Antibody Fv variants against a glutathione peroxidase

The starting design is an antibody Fv that sits with both chains against glutathione peroxidase from Pseudomonadota. All structures and binding outcomes here come from computational prediction, not measurement.

Target sequence: MSQDTPPDRLANDPRSPFHDPAALERGIGVRFNGVERHNVEEYCVSEGWVRVPVGKSLDRRGNPMTVKVNGTVEVWYLS

Starting design: VH: QVQLVQSGAEVKKPGASVKVSCKAFGYRLTSLDIHWVRQAPGQGLEWVGWIIPLDGDTNYAQKFQGRVTMTRDTSISTAYMELSRLRSDDTAVYYCARENEFMRHFHIWGQGTMVTVSS VL: DIQMTQSPSSVSASVGDRVTIACRASESVDLWLNWYQQRPGKAPQLLIYAARYVKSGVPSRFSGSGSGTDFTLTINSLQPEDFATYYCQQRRYYTSTFGGGTKLEIK

Predicted structure:
Amino acid sequence: MSQDTPPDRLANDPRSPFHDPAALERGIGVRFNGVERHNVEEYCVSEGWVRVPVGKSLDRRGNPMTVKVNGTVEVWYLS
Amino acid sequence: QVQLVQSGAEVKKPGASVKVSCKAFGYRLTSLDIHWVRQAPGQGLEWVGWIIPLDGDTNYAQKFQGRVTMTRDTSISTAYMELSRLRSDDTAVYYCARENEFMRHFHIWGQGTMVTVSS
Amino acid sequence: DIQMTQSPSSVSASVGDRVTIACRASESVDLWLNWYQQRPGKAPQLLIYAARYVKSGVPSRFSGSGSGTDFTLTINSLQPEDFATYYCQQRRYYTSTFGGGTKLEIK
């Protein structure tokens, strides 16, 4: 590996086993199906999906409602 | 080095407008969101709103709705906050801050811009 | 808007003391609560995010706890550089609010 790359899967939820503060502090850029995306709550490169908010809707726990969308995921560190 | 550099201090009369700039260095402005926070002398921090520089979408605190406009010019890596119909209680230091969206916190702050509104 | 109430508004303490600062939200913010330190004339600096995670480079004497509506910042064994103002901030949804601040002064 010629450069430092983000983990295969990351989540912003601090309760997730995929929450990695060291990686997240560097900032993560995400490209989904060739297009840069913001507001990504979770991703998995190997499984090919991102989890993104659905407008301002809330789930039954009062958290922003999210949906998993399948596609090609690329990620890189912002710093 | 990642850095946000803001425009210089402003002195305005009541009823005028002010436009503060925030230039991003060391990263692409469109990569992360920009928030604006103000602080009146001797007072606490007050959130004004955010802009998503990628598409220009904004969200403002209810208190500033109708008086604040946040914009950006991606060609010069600069975000702006304009506040209209100024009054003396708008006297404050205005900060821009970059949000780490995965962690929902402001990890990089501009140096602040003092805006003084006086007769 | 979610209102954030900090207490106390100021505290006097000595080097070596333990200080606890409280922050209460008017409704649940889950874990989306951050703590900032601000020295006079400077921009705020992040200390604690997601209620309890210490930002890299922040001394281990700083810790955070709580969830929902009640949160605490603790500073163990105060150092001279810790005399500053501390703010909590909620970022539960798409807006944010700050607490009123707690000024920590040397006794």

Binder residues carry H: (heavy) or L: (light), and target residues have no prefix. Numbering is sequential along each chain.

CDR-H1 and CDR-H2 gather around His38, while CDR-H3 sets H:Phe102 into a largely hydrophobic patch that includes Leu24, Ile28 and Val40. The light chain covers the loop from Asn12 to Arg15 and another around Gly62. Each trial makes replacements in the best design so far, called the reference, and is compared with it.

1. What does L:p.Trp32Val + L:p.Tyr49Phe do to the starting design? The pair is disfavored by the calculation. In the reference, L:Trp32 of CDR-L1 lies against Asn12, Asp13 and Pro14, while framework L:Tyr49 only grazes the target. The variant cannot be placed reliably, so loss of the broad indole ring is only a possible cause.

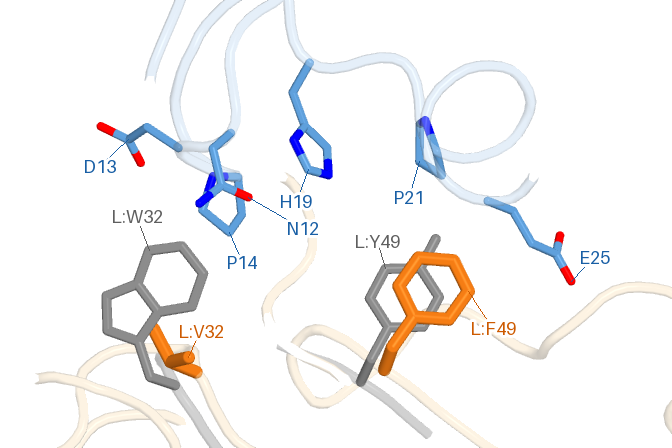
L:p.Trp32Val + L:p.Tyr49Phe near Asn12, Pro14 and Glu25, with old side chains gray, new ones orange and target residues blue. Here and below, any dashes link polar atoms that lie close in one sampled model; a bond that most other predictions lack is treated as absent in the text.

2. How does L:p.Asp30Tyr fare in CDR-L1? Predicted affinity increases, and this becomes the reference. Aspartate forms a salt bridge with Arg15, whereas tyrosine hydrogen-bonds to Asp13 and rests against Arg15, Arg61 and Asn63. A ring spanning both target loops seems worth more than the charge pair.

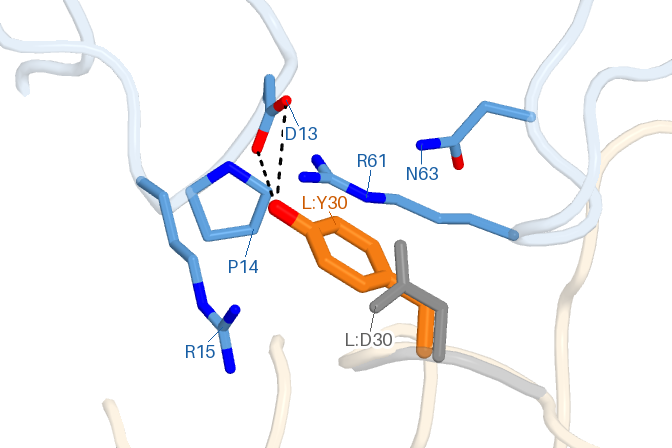
L:p.Asp30Tyr among Asp13, Arg15, Arg61 and Asn63.

3. What follows from H:p.Phe102Tyr + L:p.Arg92Gly? The prediction is about level, and the reference stays. H:Tyr102 gains a hydrogen bond to the Ile28 backbone but leaves Val30, Val40 and Tyr43, and glycine in CDR-L3 gives up Gly62. H:Arg104 trades its Glu41 salt bridge for hydrogen bonds, so gains and losses may cancel.

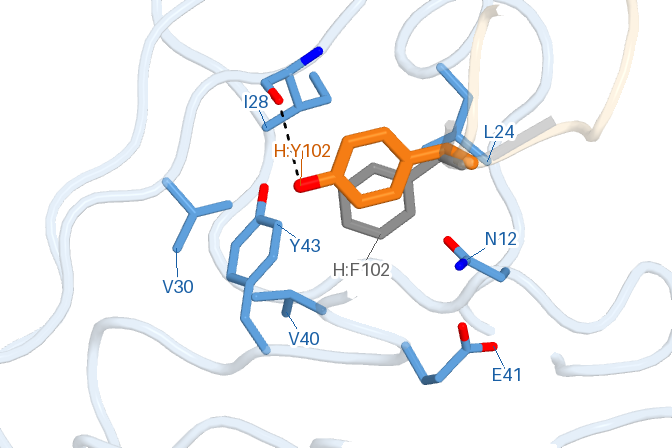
H:p.Phe102Tyr with Ile28, Val30, Val40 and Tyr43.

4. Where does L:p.Tyr30Arg + L:p.Tyr94Glu land? It comes out far behind in the prediction, with no dependable pose. The replacements remove the ring bonded to Asp13 and the CDR-L3 ring beside Lys56. Arginine might be repelled by Arg15 and Arg61, but neither change is isolated.

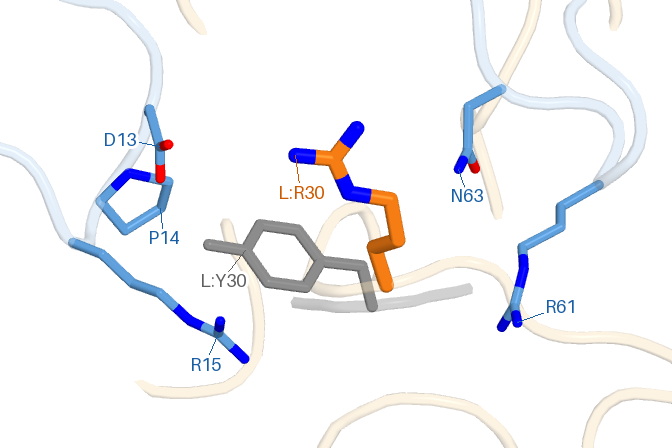
L:p.Tyr30Arg near Asp13, Arg15 and Arg61.

5. What is the effect of H:p.Leu54Ala + L:p.Leu31Val? Predicted affinity decreases sharply. In the reference, H:Leu54 of CDR-H2 touches His38, and L:Leu31 of CDR-L1 meets Pro14 and Arg15. Shorter side chains may fail to reach these surfaces, although the variant's placement is too uncertain to tell.

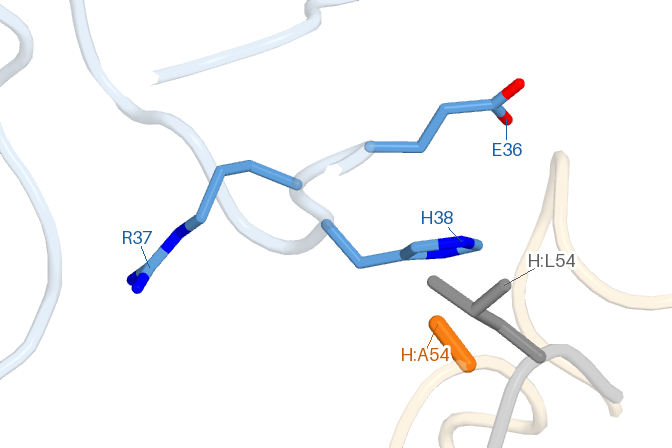
H:p.Leu54Ala beside Glu36, Arg37 and His38.

6. How does L:p.Arg92Tyr compare? It is predicted to impair binding. Tyrosine keeps arginine's contact with Gly62, bonds to that backbone and reaches Leu58. However, H:Asn100 loses its hydrogen bond to the Glu25 backbone and L:Trp32 leaves Asp13, suggesting that the local gain costs fit elsewhere.

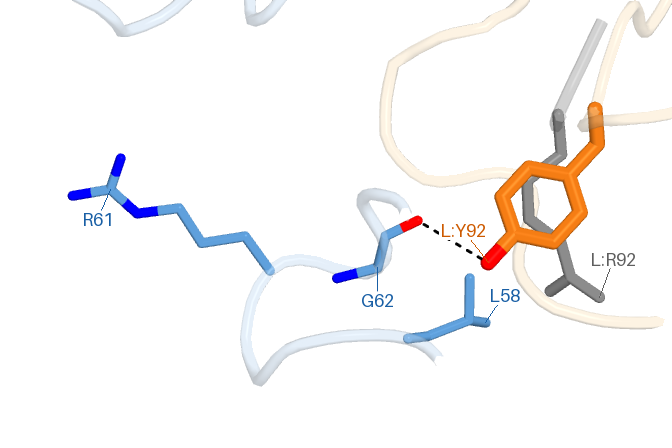
L:p.Arg92Tyr with Leu58, Arg61 and Gly62.

7. What happens with H:p.Leu32Tyr + L:p.Tyr94Leu? The pair is strongly favored by the calculation and is carried forward. H:Tyr32 in CDR-H1 meets Leu78 as leucine does, and L:Leu94 stays against Lys56. Some hydrogen bonds disappear elsewhere, so the contacts do not explain the gain, and neither replacement can be credited alone.

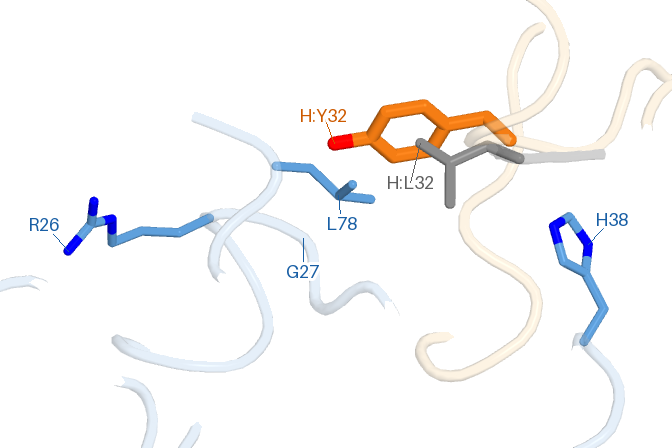
H:p.Leu32Tyr near Arg26, Gly27 and Leu78.

8. What does L:p.Arg92Leu + L:p.Tyr93Gly do in CDR-L3? It is predicted to impair binding severely. Leucine preserves the contacts with Leu58 and Gly62. Glycine only brushes Leu58, where tyrosine also covers Pro53, Lys56 and Pro64 and bonds to the Gly55 backbone. The missing ring plausibly contributes, and L:Tyr30 also loses Asp13 and Arg15.

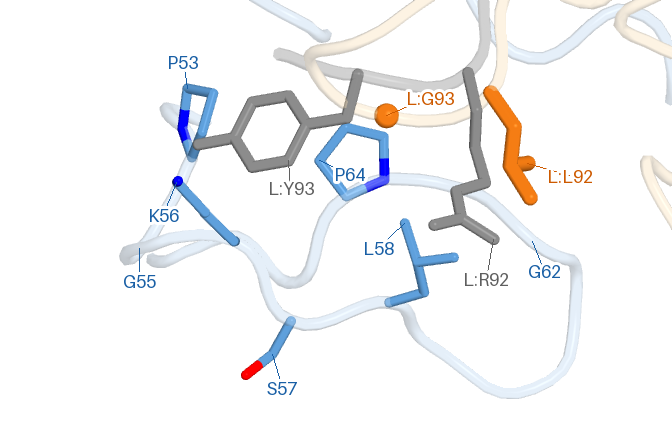
L:p.Arg92Leu + L:p.Tyr93Gly with Pro53, Lys56, Leu58 and Gly62.

9. How does H:p.Tyr32Trp + H:p.Phe102Met turn out? It comes out ahead in the prediction and becomes the reference. The larger tryptophan keeps Leu78 and extends to Arg26 and Gly27. Flexible methionine retains Asn12 and Leu24 while exchanging Val40 and Tyr43 for Ile28. Either replacement, or both, could supply the gain.

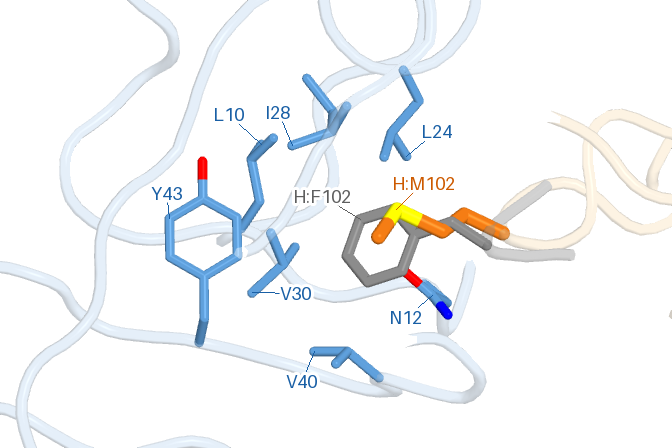
H:p.Phe102Met among Asn12, Leu24, Ile28 and Val40.

10. What comes of H:p.Trp32Tyr + L:p.Arg92Val? The calculation strongly disfavors it. Tyrosine keeps Gly27 and Leu78 and now meets Arg26 through a backbone hydrogen bond, while valine scarcely reaches arginine's partner Gly62. L:Tyr30 loses Asp13 and Arg15, as in trial 8, so an aliphatic residue at L:92 may unsettle CDR-L1, though neither trial isolates this.

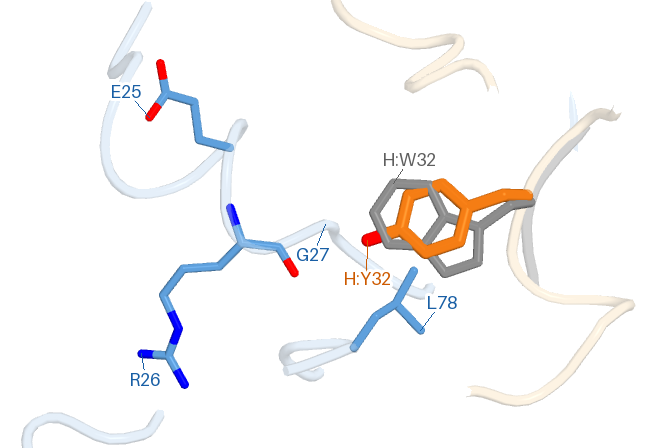
H:p.Trp32Tyr beside Arg26, Gly27 and Leu78.

11. How does H:p.Ile52Thr fare in CDR-H2? Predicted affinity is essentially unchanged, and isoleucine stays. The smaller, more polar threonine still touches His38, suggesting that this contact does not need isoleucine's full bulk.

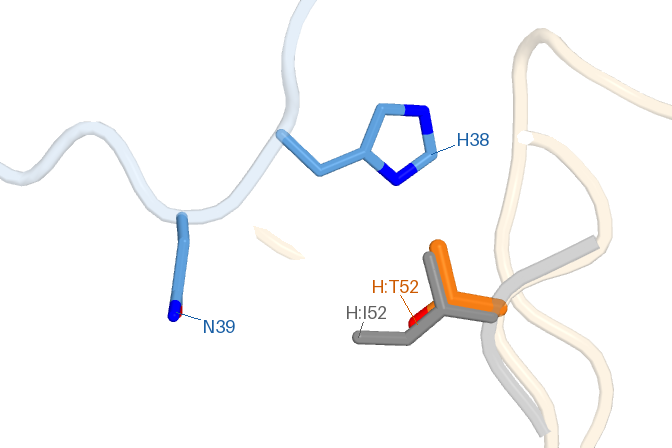
H:p.Ile52Thr next to His38 and Asn39.

12. And H:p.Ile52Thr + L:p.Trp32Leu? Predicted affinity decreases greatly. Threonine still meets His38 and is neutral alone, which points to the light-chain replacement. Tryptophan covers Asn12, Asp13 and Pro14 and hydrogen-bonds to Asn63, whereas leucine merely skims Gly62. L:Tyr30 also loses Asp13 and Arg15, so the indole may support its neighbor.

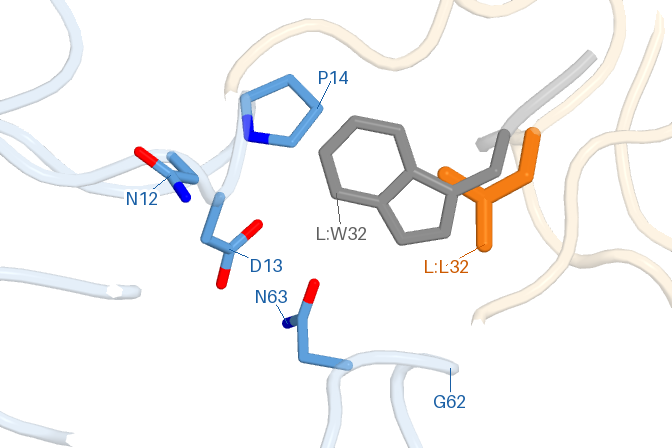
L:p.Trp32Leu with Asn12, Asp13, Pro14 and Asn63.

13. What does H:p.Met102Val do in CDR-H3? It comes out far behind in the prediction. Valine keeps Asn12 and Leu24 but misses Ile28, and neighboring H:Met103 leaves Glu25. A side chain that branches next to the backbone may fit this site poorly.

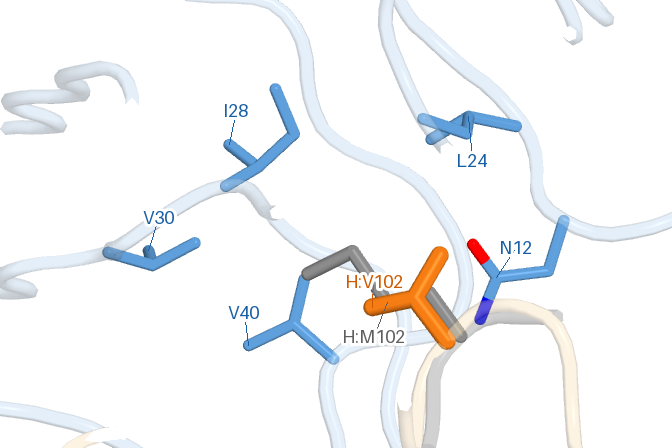
H:p.Met102Val near Asn12, Leu24 and Ile28.

14. Where does H:p.Arg28Tyr + H:p.Met103Arg stand? It is heavily disfavored by the calculation. CDR-H1 loses its salbridge partner Glu36, and the tyrosine finds no lasting contact. On the target helix, H:Arg103 keeps Leu24 and bonds to the Pro21 backbone but lacks methionine's packing against Pro21 and Glu25. Either loss could matter.

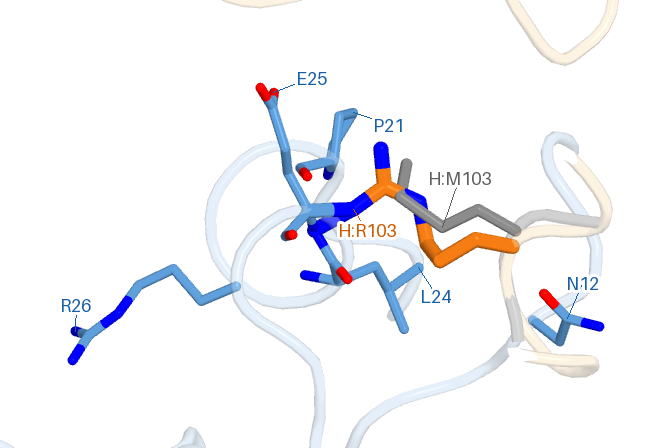
H:p.Met103Arg alongside Pro21, Leu24 and Glu25.

15. What is the effect of H:p.Met102Asn? The prediction is roughly even, and methionine is retained. Asparagine loses Ile28 but still touches Leu24 and hydrogen-bonds to Asn12, while H:Asn100 and H:Glu101 gain bonds to the target backbone. These polar contacts may provide compensation that valine cannot.

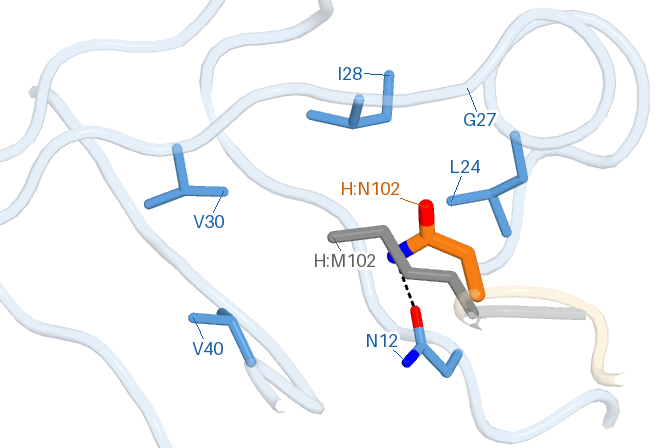
H:p.Met102Asn with Asn12, Leu24 and Ile28.

16. How does H:p.Ile52Leu compare? The calculation shows no clear preference, so the reference stands. Leucine rests against His38 just as its isomer does. Together with threonine, it suggests that this position tolerates several shapes.

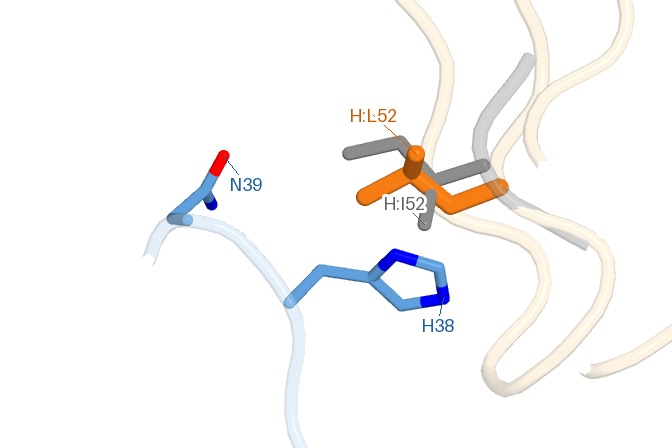
H:p.Ile52Leu beside His38 and Asn39.

17. What results from H:p.Met102Leu + L:p.Tyr30Phe? The pair is predicted to impair binding greatly. Leucine keeps methionine's partners and adds Gly27. Phenylalanine keeps the ring contacts but has no hydroxyl to bond with Asp13, and L:Trp32 also leaves that residue. The missing bond is a plausible cause, but leucine's shape cannot be excluded.

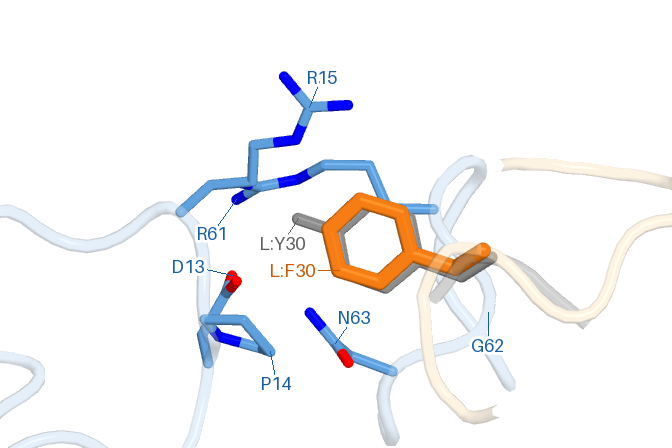
L:p.Tyr30Phe among Asp13, Arg15, Arg61 and Asn63.

18. What does L:p.Tyr53Asp do in CDR-L2? Predicted affinity stays about the same, and the replacement is not kept. Tyrosine only brushes Pro14, His19 and Pro21 in the reference, and aspartate makes no persistent contact, so there seems little to lose here.

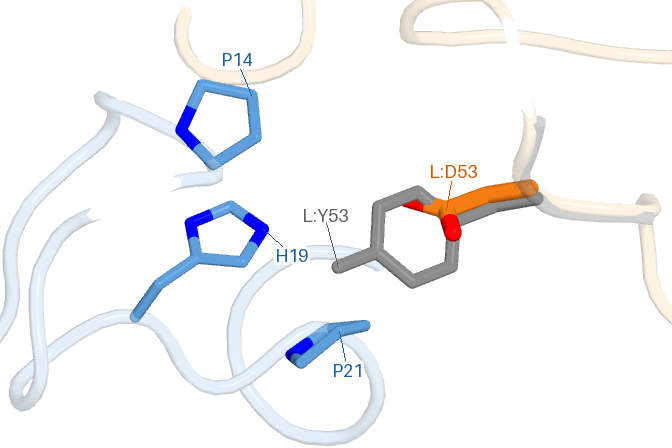
L:p.Tyr53Asp near Pro14, His19 and Pro21.

The best design is the one from trial 9, which comes out far ahead of the start in the prediction and has a confidently modelled interface. Relative to the start, it carries H:p.Leu32Trp + H:p.Phe102Met + L:p.Asp30Tyr + L:p.Tyr94Leu.

Final design: VH: QVQLVQSGAEVKKPGASVKVSCKAFGYRLTSWDIHWVRQAPGQGLEWVGWIIPLDGDTNYAQKFQGRVTMTRDTSISTAYMELSRLRSDDTAVYYCARENEMMRHFHIWGQGTMVTVSS VL: DIQMTQSPSSVSASVGDRVTIACRASESVYLWLNWYQQRPGKAPQLLIYAARYVKSGVPSRFSGSGSGTDFTLTINSLQPEDFATYYCQQRRYLTSTFGGGTKLEIK

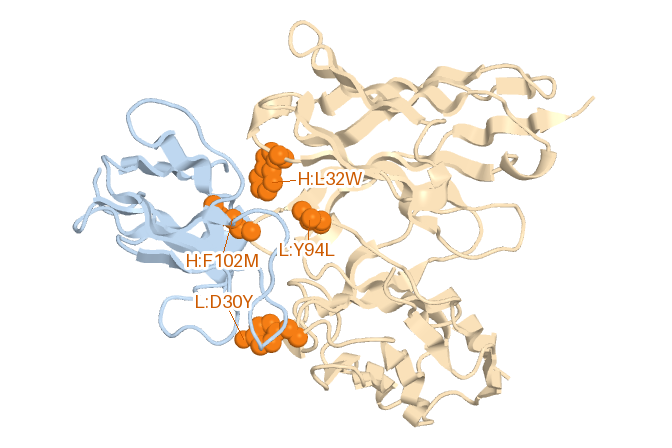
The final complex, with the target pale blue, the binder pale orange and side chains that differ from the start as orange spheres.

Against this target, the predictions favor light-chain aromatics across the loops around Asp13 and Gly62. The clearest cases are tyrosine at L:30, bonded to Asp13, and tryptophan at L:32. Paired replacements also support tyrosine at L:93, leucine at L:94, and a large aromatic at H:32 near Gly27 and Leu78.

At H:102, the predictions favor methionine reaching Ile28, or about equally asparagine bonding to Asn12, over valine. The best design also keeps H:Met103 on the helix and salt bridges from H:Arg28 to Glu36 and H:Arg104 to Glu41, while H:52 and L:53 appear tolerant.

The calculations argue against shrinking L:Trp32 or placing tyrosine at L:92. With less certainty about the individual cause, they disfavor arginine or phenylalanine at L:30, aliphatic residues at L:92, glycine at L:93, and shortening H:Leu54 together with L:Leu31. Added contacts alone do not ensure a predicted gain, especially when the hold on Asp13 loosens.